# Substitutions in a minibinder against SAP18

The target is histone deacetylase complex subunit SAP18 from Heterotrichida.

Target sequence: MDRRRIDRKKTCPLLLRVFWKEEQEISPESLKNRGNELEQDEVRLYTWKDATFREIADMLKEHIPGTRRKNAELNFYFIRPNLEGGLERKDIGTVNTIKRGEVDFMTLNQLRFVTGDYLGLTIKYTWNNLKDLYSV

Starting binder sequence: MEELALRLIREYAKGKLSESKIKKIGSFLLELKEEGIFKNKPTFKVKMVRFAAKNGYDDETIDIFDNAAAAFAKEVLKKEAEEENN

In silico complex, binder last:
Amino acid sequence: MDRRRIDRKKTCPLLLRVFWKEEQEISPESLKNRGNELEQDEVRLYTWKDATFREIADMLKEHIPGTRRKNAELNFYFIRPNLEGGLERKDIGTVNTIKRGEVDFMTLNQLRFVTGDYLGLTIKYTWNNLKDLYSV
Amino acid sequence: MEELALRLIREYAKGKLSESKIKKIGSFLLELKEEGIFKNKPTFKVKMVRFAAKNGYDDETIDIFDNAAAAFAKEVLKKEAEEENN
């Protein structure tokens, strides 16, 4: 399936709901028990299905200070309905704030995003000298 | 342990940080020690990021902070392990 081109000037943007945590993963079950704390960990982006994950990462820099940190790793995944009436996690990959990678060029439509899907984000930080602290 | 934290920060700063900044970082590291944060790597990483962001530290200060925090945490964890072994 080829990527469909979007004329952004003539297309209404979609709502992308991004749920995020630092150094921790978001389970599908944690979204069932959302409260005020989880709402503070949500960012709403308006974009188009041809948006790349590099573009999404850049948009997040205005909302989430950790996504501006040098050499942070932005691990993306979808949380979407499954056939059993629950939610499932589908891994996407990682966008690094400095290094380029394959996920940078992946788009929402290539990954078959539909309205109602949640985008999960785990931000992992690199502190160069902490690696040695915890290793055997 | 306060003296150790300040000494380590001064050693890595090599005169590039004000005494006010050195004391502020030292107080932060001592707080993390008292809260037992060094045993929890993800929490330690997050608190360091948030502290640096709150204070608007530049890359040079962040590098000094990284080095000093890791060195101080190493000494704290070493001493705690020795105390547990009697």

All structures and changes in binding described here are computed predictions, not measurements.

## Step 1: K45Y

Binder K45, in helix 3, lies against target E23, Y125 and W127. It forms a salt bridge with E23 and hydrogen bonds to the Y125 backbone and, through its own backbone, to W127. The K45Y variant is predicted to bind the target worse, so the starting design remains the baseline. No reliable bound structure emerges. In this setting, the ring probably fails to make up for the lost charge pair.

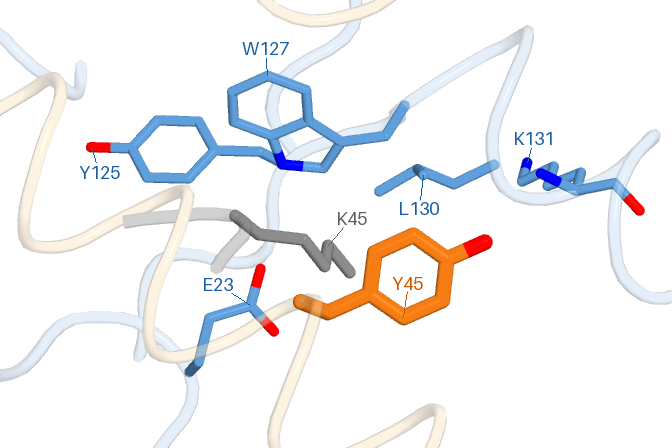
K45Y near target E23, Y125, W127, L130 and K131, with the old side chain in gray, the new one in orange and target residues in blue. Throughout, dashed lines are the polar contacts of just the one model drawn; the text counts only contacts that most of the models share.

## Step 2: F65W

Binder F65, in helix 4, rests against target W127. The F65W variant's affinity is estimated to be higher than that of the baseline, which it replaces. W65 itself makes no consistent contact with the target. Elsewhere, binder A53 meets target P65 and binder D66 gains a salt bridge with target R69, while the salt bridge from binder D59 to target K70 and some contacts with W127 disappear. The benefit may be indirect, through a shift in how the helices sit.

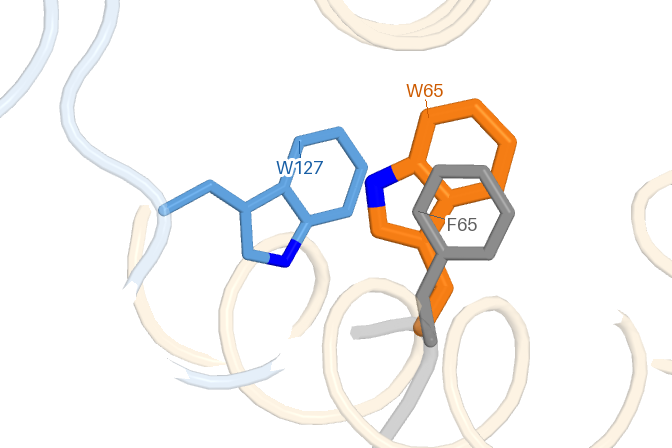
F65W beside target W127.

## Step 3: K45N and A73W

Binder K45 pairs with target E23 and touches Y125, W127 and L130, while binder A73, in helix 4, grazes target L133. Of the baseline and the K45N/A73W variant, the better predicted binder is by far the baseline. The variant cannot be placed on the target with confidence. Asparagine lacks lysine's reach and charge, and tryptophan may crowd L133, but their effects cannot be separated.

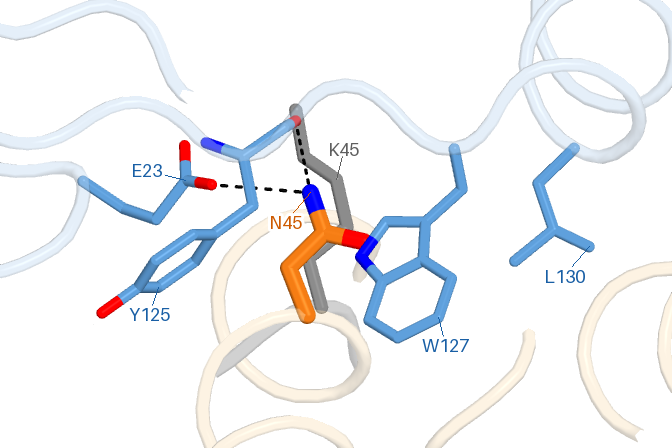
K45N with target E23, Y125, W127 and L130.

## Step 4: R50L and A73K

Binder R50, in helix 3, forms a salt bridge with target E22, and binder A73 sits at the edge of target L133. The R50L/A73K variant is predicted to bind far worse and is discarded. Its bound arrangement is uncertain. Leucine cannot pair with E22, and lysine brings a charge near a hydrophobic side chain, so either substitution could be responsible.

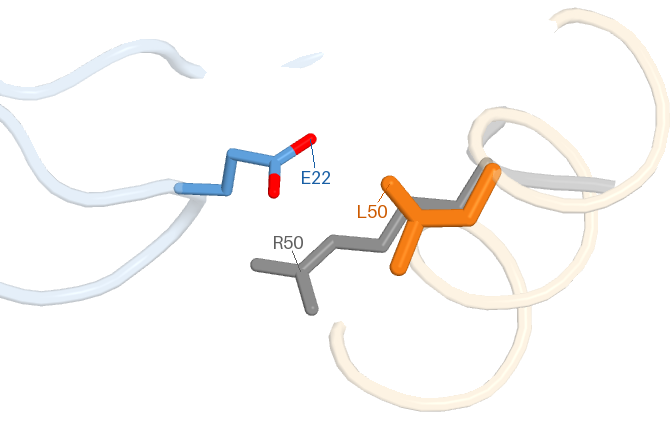
R50L near target E22, with the variant superimposed on the baseline's pose.

## Step 5: K45Y

K45Y is now made in the design carrying W65, where binder K45 holds its salt bridge to target E23 and its hydrogen bond to the target Y125 backbone. The variant's affinity is estimated to be far lower than that of the baseline, which stays. Again there is no dependable model of the complex, suggesting that tyrosine finds no compensating fit among these neighbors either.

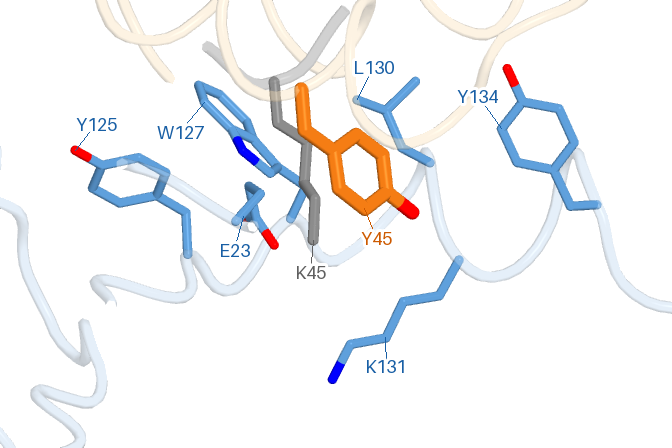
K45Y with target E23, Y125, W127, L130, K131 and Y134.

## Step 6: K39F, K45L and V49A

Binder K39, in a loop, brushes target Y134. In helix 3, binder K45 pairs with target E23, and binder V49 lies against target R69 and Y125. Between the baseline and this triple variant, the prediction favors the baseline.

F39 finds no lasting contact. L45 touches target E23 and W127 without lysine's polar bonds, A49 touches target E22 and Y125, and nearby contacts rearrange. The lost salt bridge and the smaller side chain at 49 are both plausible costs.

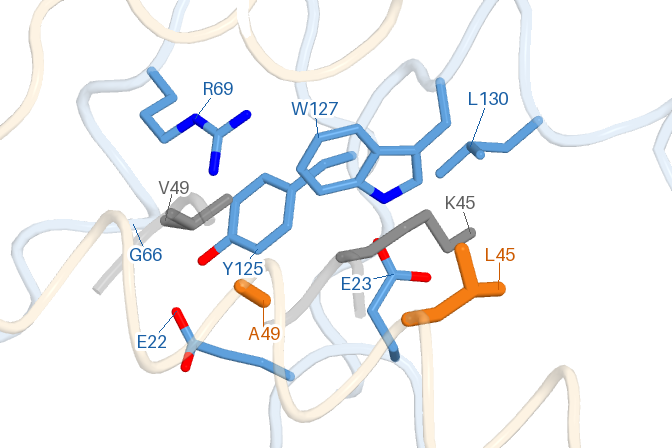
K45L and V49A among target E22, E23, G66, R69, Y125, W127 and L130.

## Step 7: I62E and W65L

In helix 4, binder I62 only skims target R69, and binder W65 has no stable target partner. The I62E/W65L variant is predicted to bind better and becomes the baseline. E62 forms a salt bridge with R69, whereas L65 still makes no regular contact. Placing an acid beside the arginine is the visible explanation, although the smaller residue at 65 may also contribute.

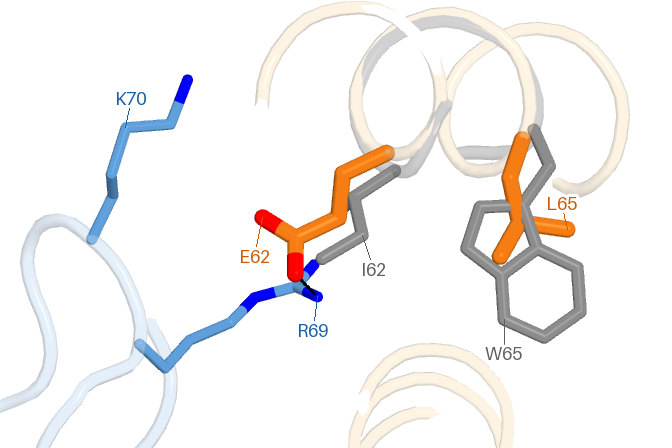
I62E and W65L with target R69 and K70.

## Step 8: K41F, N67S and A69G

Binder K41, in helix 3, leans on target Y134. In helix 4, binder N67 hydrogen bonds to target N129, and binder A69 touches target W127. The variant's affinity is estimated to be close to that of the baseline, and it is not carried forward.

F41 reaches target L130 as well as Y134, but S67 only grazes N129, and binder G69 and F44 lose touch with W127. Gains and losses may cancel.

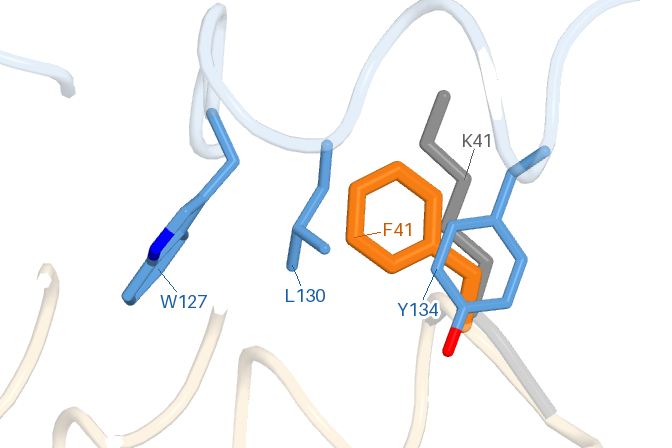
K41F with target W127, L130 and Y134.

## Step 9: A52S

Binder A52, in helix 3, makes marginal contact with target R69. Of the baseline and the A52S variant, neither is predicted to be the better binder, so alanine stays. Serine touches R69 just as lightly, and its hydroxyl apparently finds no useful partner.

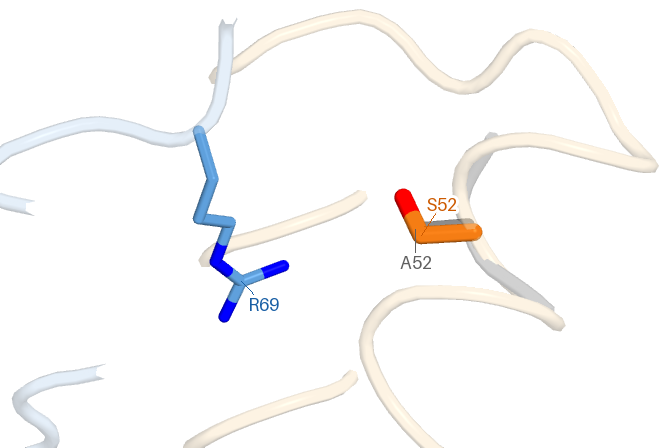
A52S beside target R69.

## Step 10: F44W, A70H and A73R

Binder F44, in helix 3, nestles against target W127 and L130. In helix 4, binder A70 meets target N129, and binder A73 brushes target L133. The variant is predicted to bind far worse and is dropped. It has no well-defined position on the target. Every substitution here adds bulk, so crowding is a likely cause, though none can be singled out.

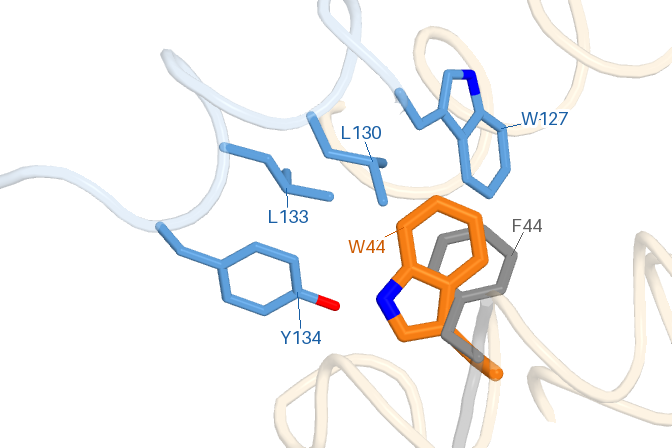
F44W near target W127, L130, L133 and Y134, with the variant overlaid on the baseline's pose.

## Step 11: E62Q

Binder E62 forms a salt bridge with target R69. The E62Q variant's affinity is estimated to be about that of the baseline, which keeps glutamate. Q62 hydrogen bonds to the same arginine, suggesting that a polar group of this length suffices even without a charge.

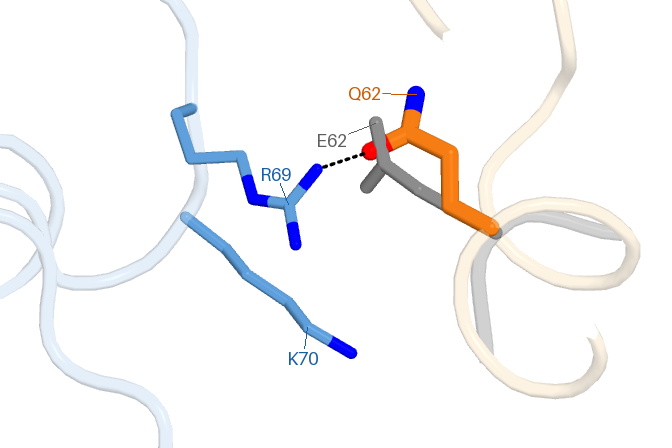
E62Q with target R69 and K70.

## Step 12: K45Y, A52L and N67S

Binder K45 bonds to target E23 and the Y125 backbone, binder A52 skims target R69, and binder N67 hydrogen bonds to target N129. Of the baseline and this variant, the better predicted binder is the variant, and all three substitutions are carried forward.

Y45 lies against target E23, W127 and L130 and hydrogen bonds to the target K131 backbone. Binder L52 and V49 now touch W127, and S67 keeps the bond to N129. Binder F44 trades W127 for target Y134, while binder D66 loses its salt bridge with R69.

K45Y alone was unfavorable in steps 1 and 5, so its effect appears to depend on context. New packing around W127 may let the ring settle, but the accompanying substitutions and those inherited from step 7 could all play a part.

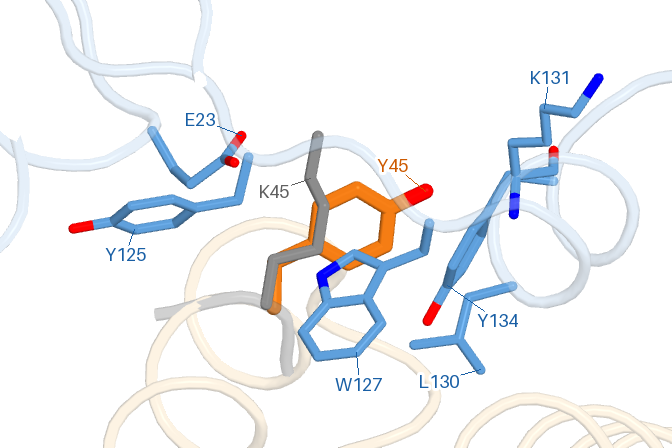
K45Y among target E23, Y125, W127, L130, K131 and Y134.

## Step 13: F44W

Binder F44 now sits against a hydrophobic patch formed by target L130, L133 and Y134. The F44W variant is predicted to bind far worse, and phenylalanine is retained. No trustworthy complex is obtained. Unlike step 10, this step isolates the substitution, and the larger indole ring probably does not fit the available space.

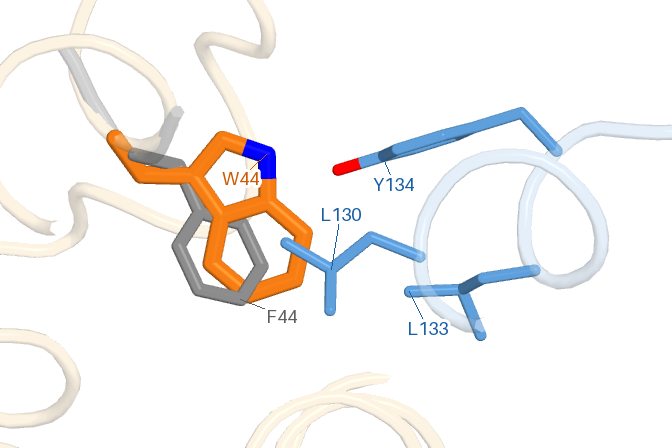
F44W with target L130, L133 and Y134.

## Step 14: N40T, V49A and A69Y

Binder N40, in the loop, lightly touches target Y134. Binder V49 contacts target R69, Y125 and W127, and binder A69 grazes target L130. The variant's affinity is estimated to be far below that of the baseline, which stands. Its placement is unresolved. V49A, also part of the unfavorable step 6, may remove useful packing, but it is not tested alone, and tyrosine at binder position 69 could clash.

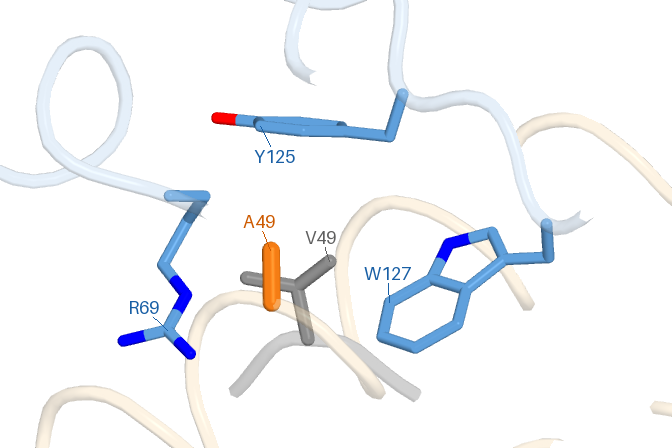
V49A with target R69, Y125 and W127.

## Step 15: A70I

Binder A70 fits against target N129 and L130. Between the baseline and the A70I variant, the prediction favors the baseline by a wide margin. The variant yields no convincing bound model. Helix 4 probably approaches the target too closely here to accept a branched side chain in place of a methyl group.

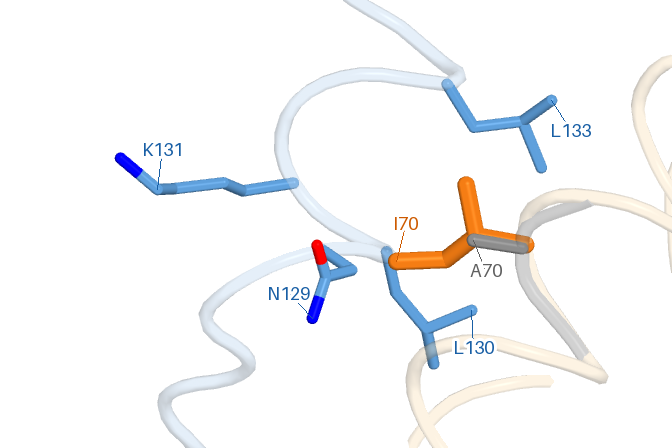
A70I near target N129, L130, K131 and L133, with the variant superimposed on the baseline's pose.

## Step 16: Y45I

Binder Y45 contacts target E23, W127 and L130 and hydrogen bonds to the K131 backbone. The Y45I variant is predicted to bind worse, so tyrosine stays. I45 touches target E23, Y125 and W127 but reaches neither L130 nor K131. Binder D66 and A70 also lose their hold on L130, although D66 gains a bond to target N129. Tyrosine's length and hydroxyl seem to matter beyond simple hydrophobic contact.

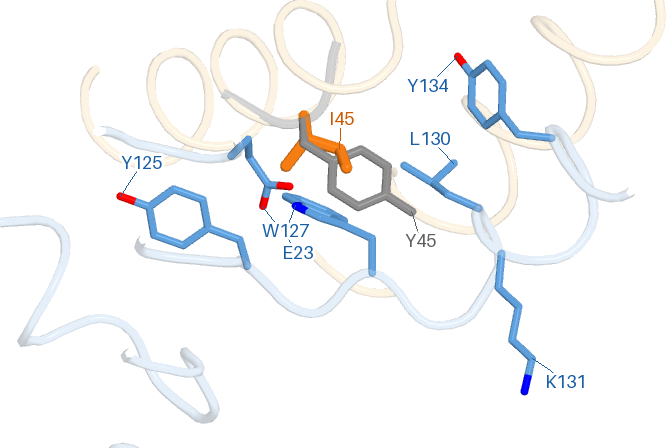
Y45I with target E23, Y125, W127, L130, K131 and Y134.

## Step 17: L52V

Binder L52 rests on target W127. The L52V variant's affinity is estimated to be higher than that of the baseline, and the substitution is kept. V52 only brushes target R69 and W127, while the backbone of binder Y45 gains a hydrogen bond to W127. Valine's own contacts do not explain the gain, but its smaller size may let helix 3 seat more favorably.

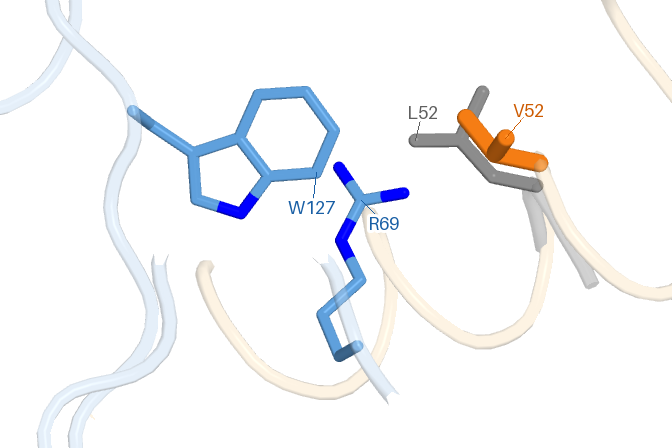
L52V with target R69 and W127.

## The resulting design

The best design is the step 17 variant, which differs from the start by K45Y, A52V, I62E, F65L and N67S. It is predicted to bind far better than the starting design, and its interface is modelled with confidence.

Final binder sequence: MEELALRLIREYAKGKLSESKIKKIGSFLLELKEEGIFKNKPTFYVKMVRFVAKNGYDDETEDILDSAAAAFAKEVLKKEAEEENN

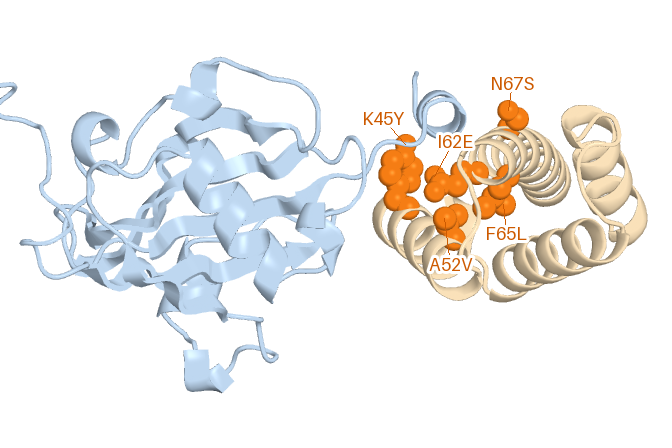
The final complex, with the target in pale blue, the binder in pale orange and side chains that differ from the start as orange spheres.

## What the target wants from a binder

The predictions favor a hydrophobic face on binder helix 3, where F44, Y45, M48 and V49 together cover target Y125, W127, L130 and Y134. Position 44 prefers phenylalanine to tryptophan, and position 52 prefers valine to leucine. At 45, lysine paired with target E23 suits the early designs, whereas tyrosine is favored only alongside the later substitutions.

Polar contacts surround this face in the model. Binder R50 pairs with target E22, and binder D59 and E62 engage the basic patch of target R69 and K70, with glutamine also tolerated at 62. Binder D66 hydrogen bonds to the target backbone from N128 to L130, and serine or asparagine at binder position 67 bonds to target N129.

The predictions disfavor extra bulk at binder positions 44 and 70 most clearly. Enlarging A73, shrinking V49 and removing the charge of R50 also look unfavorable, although that evidence comes only from combined substitutions.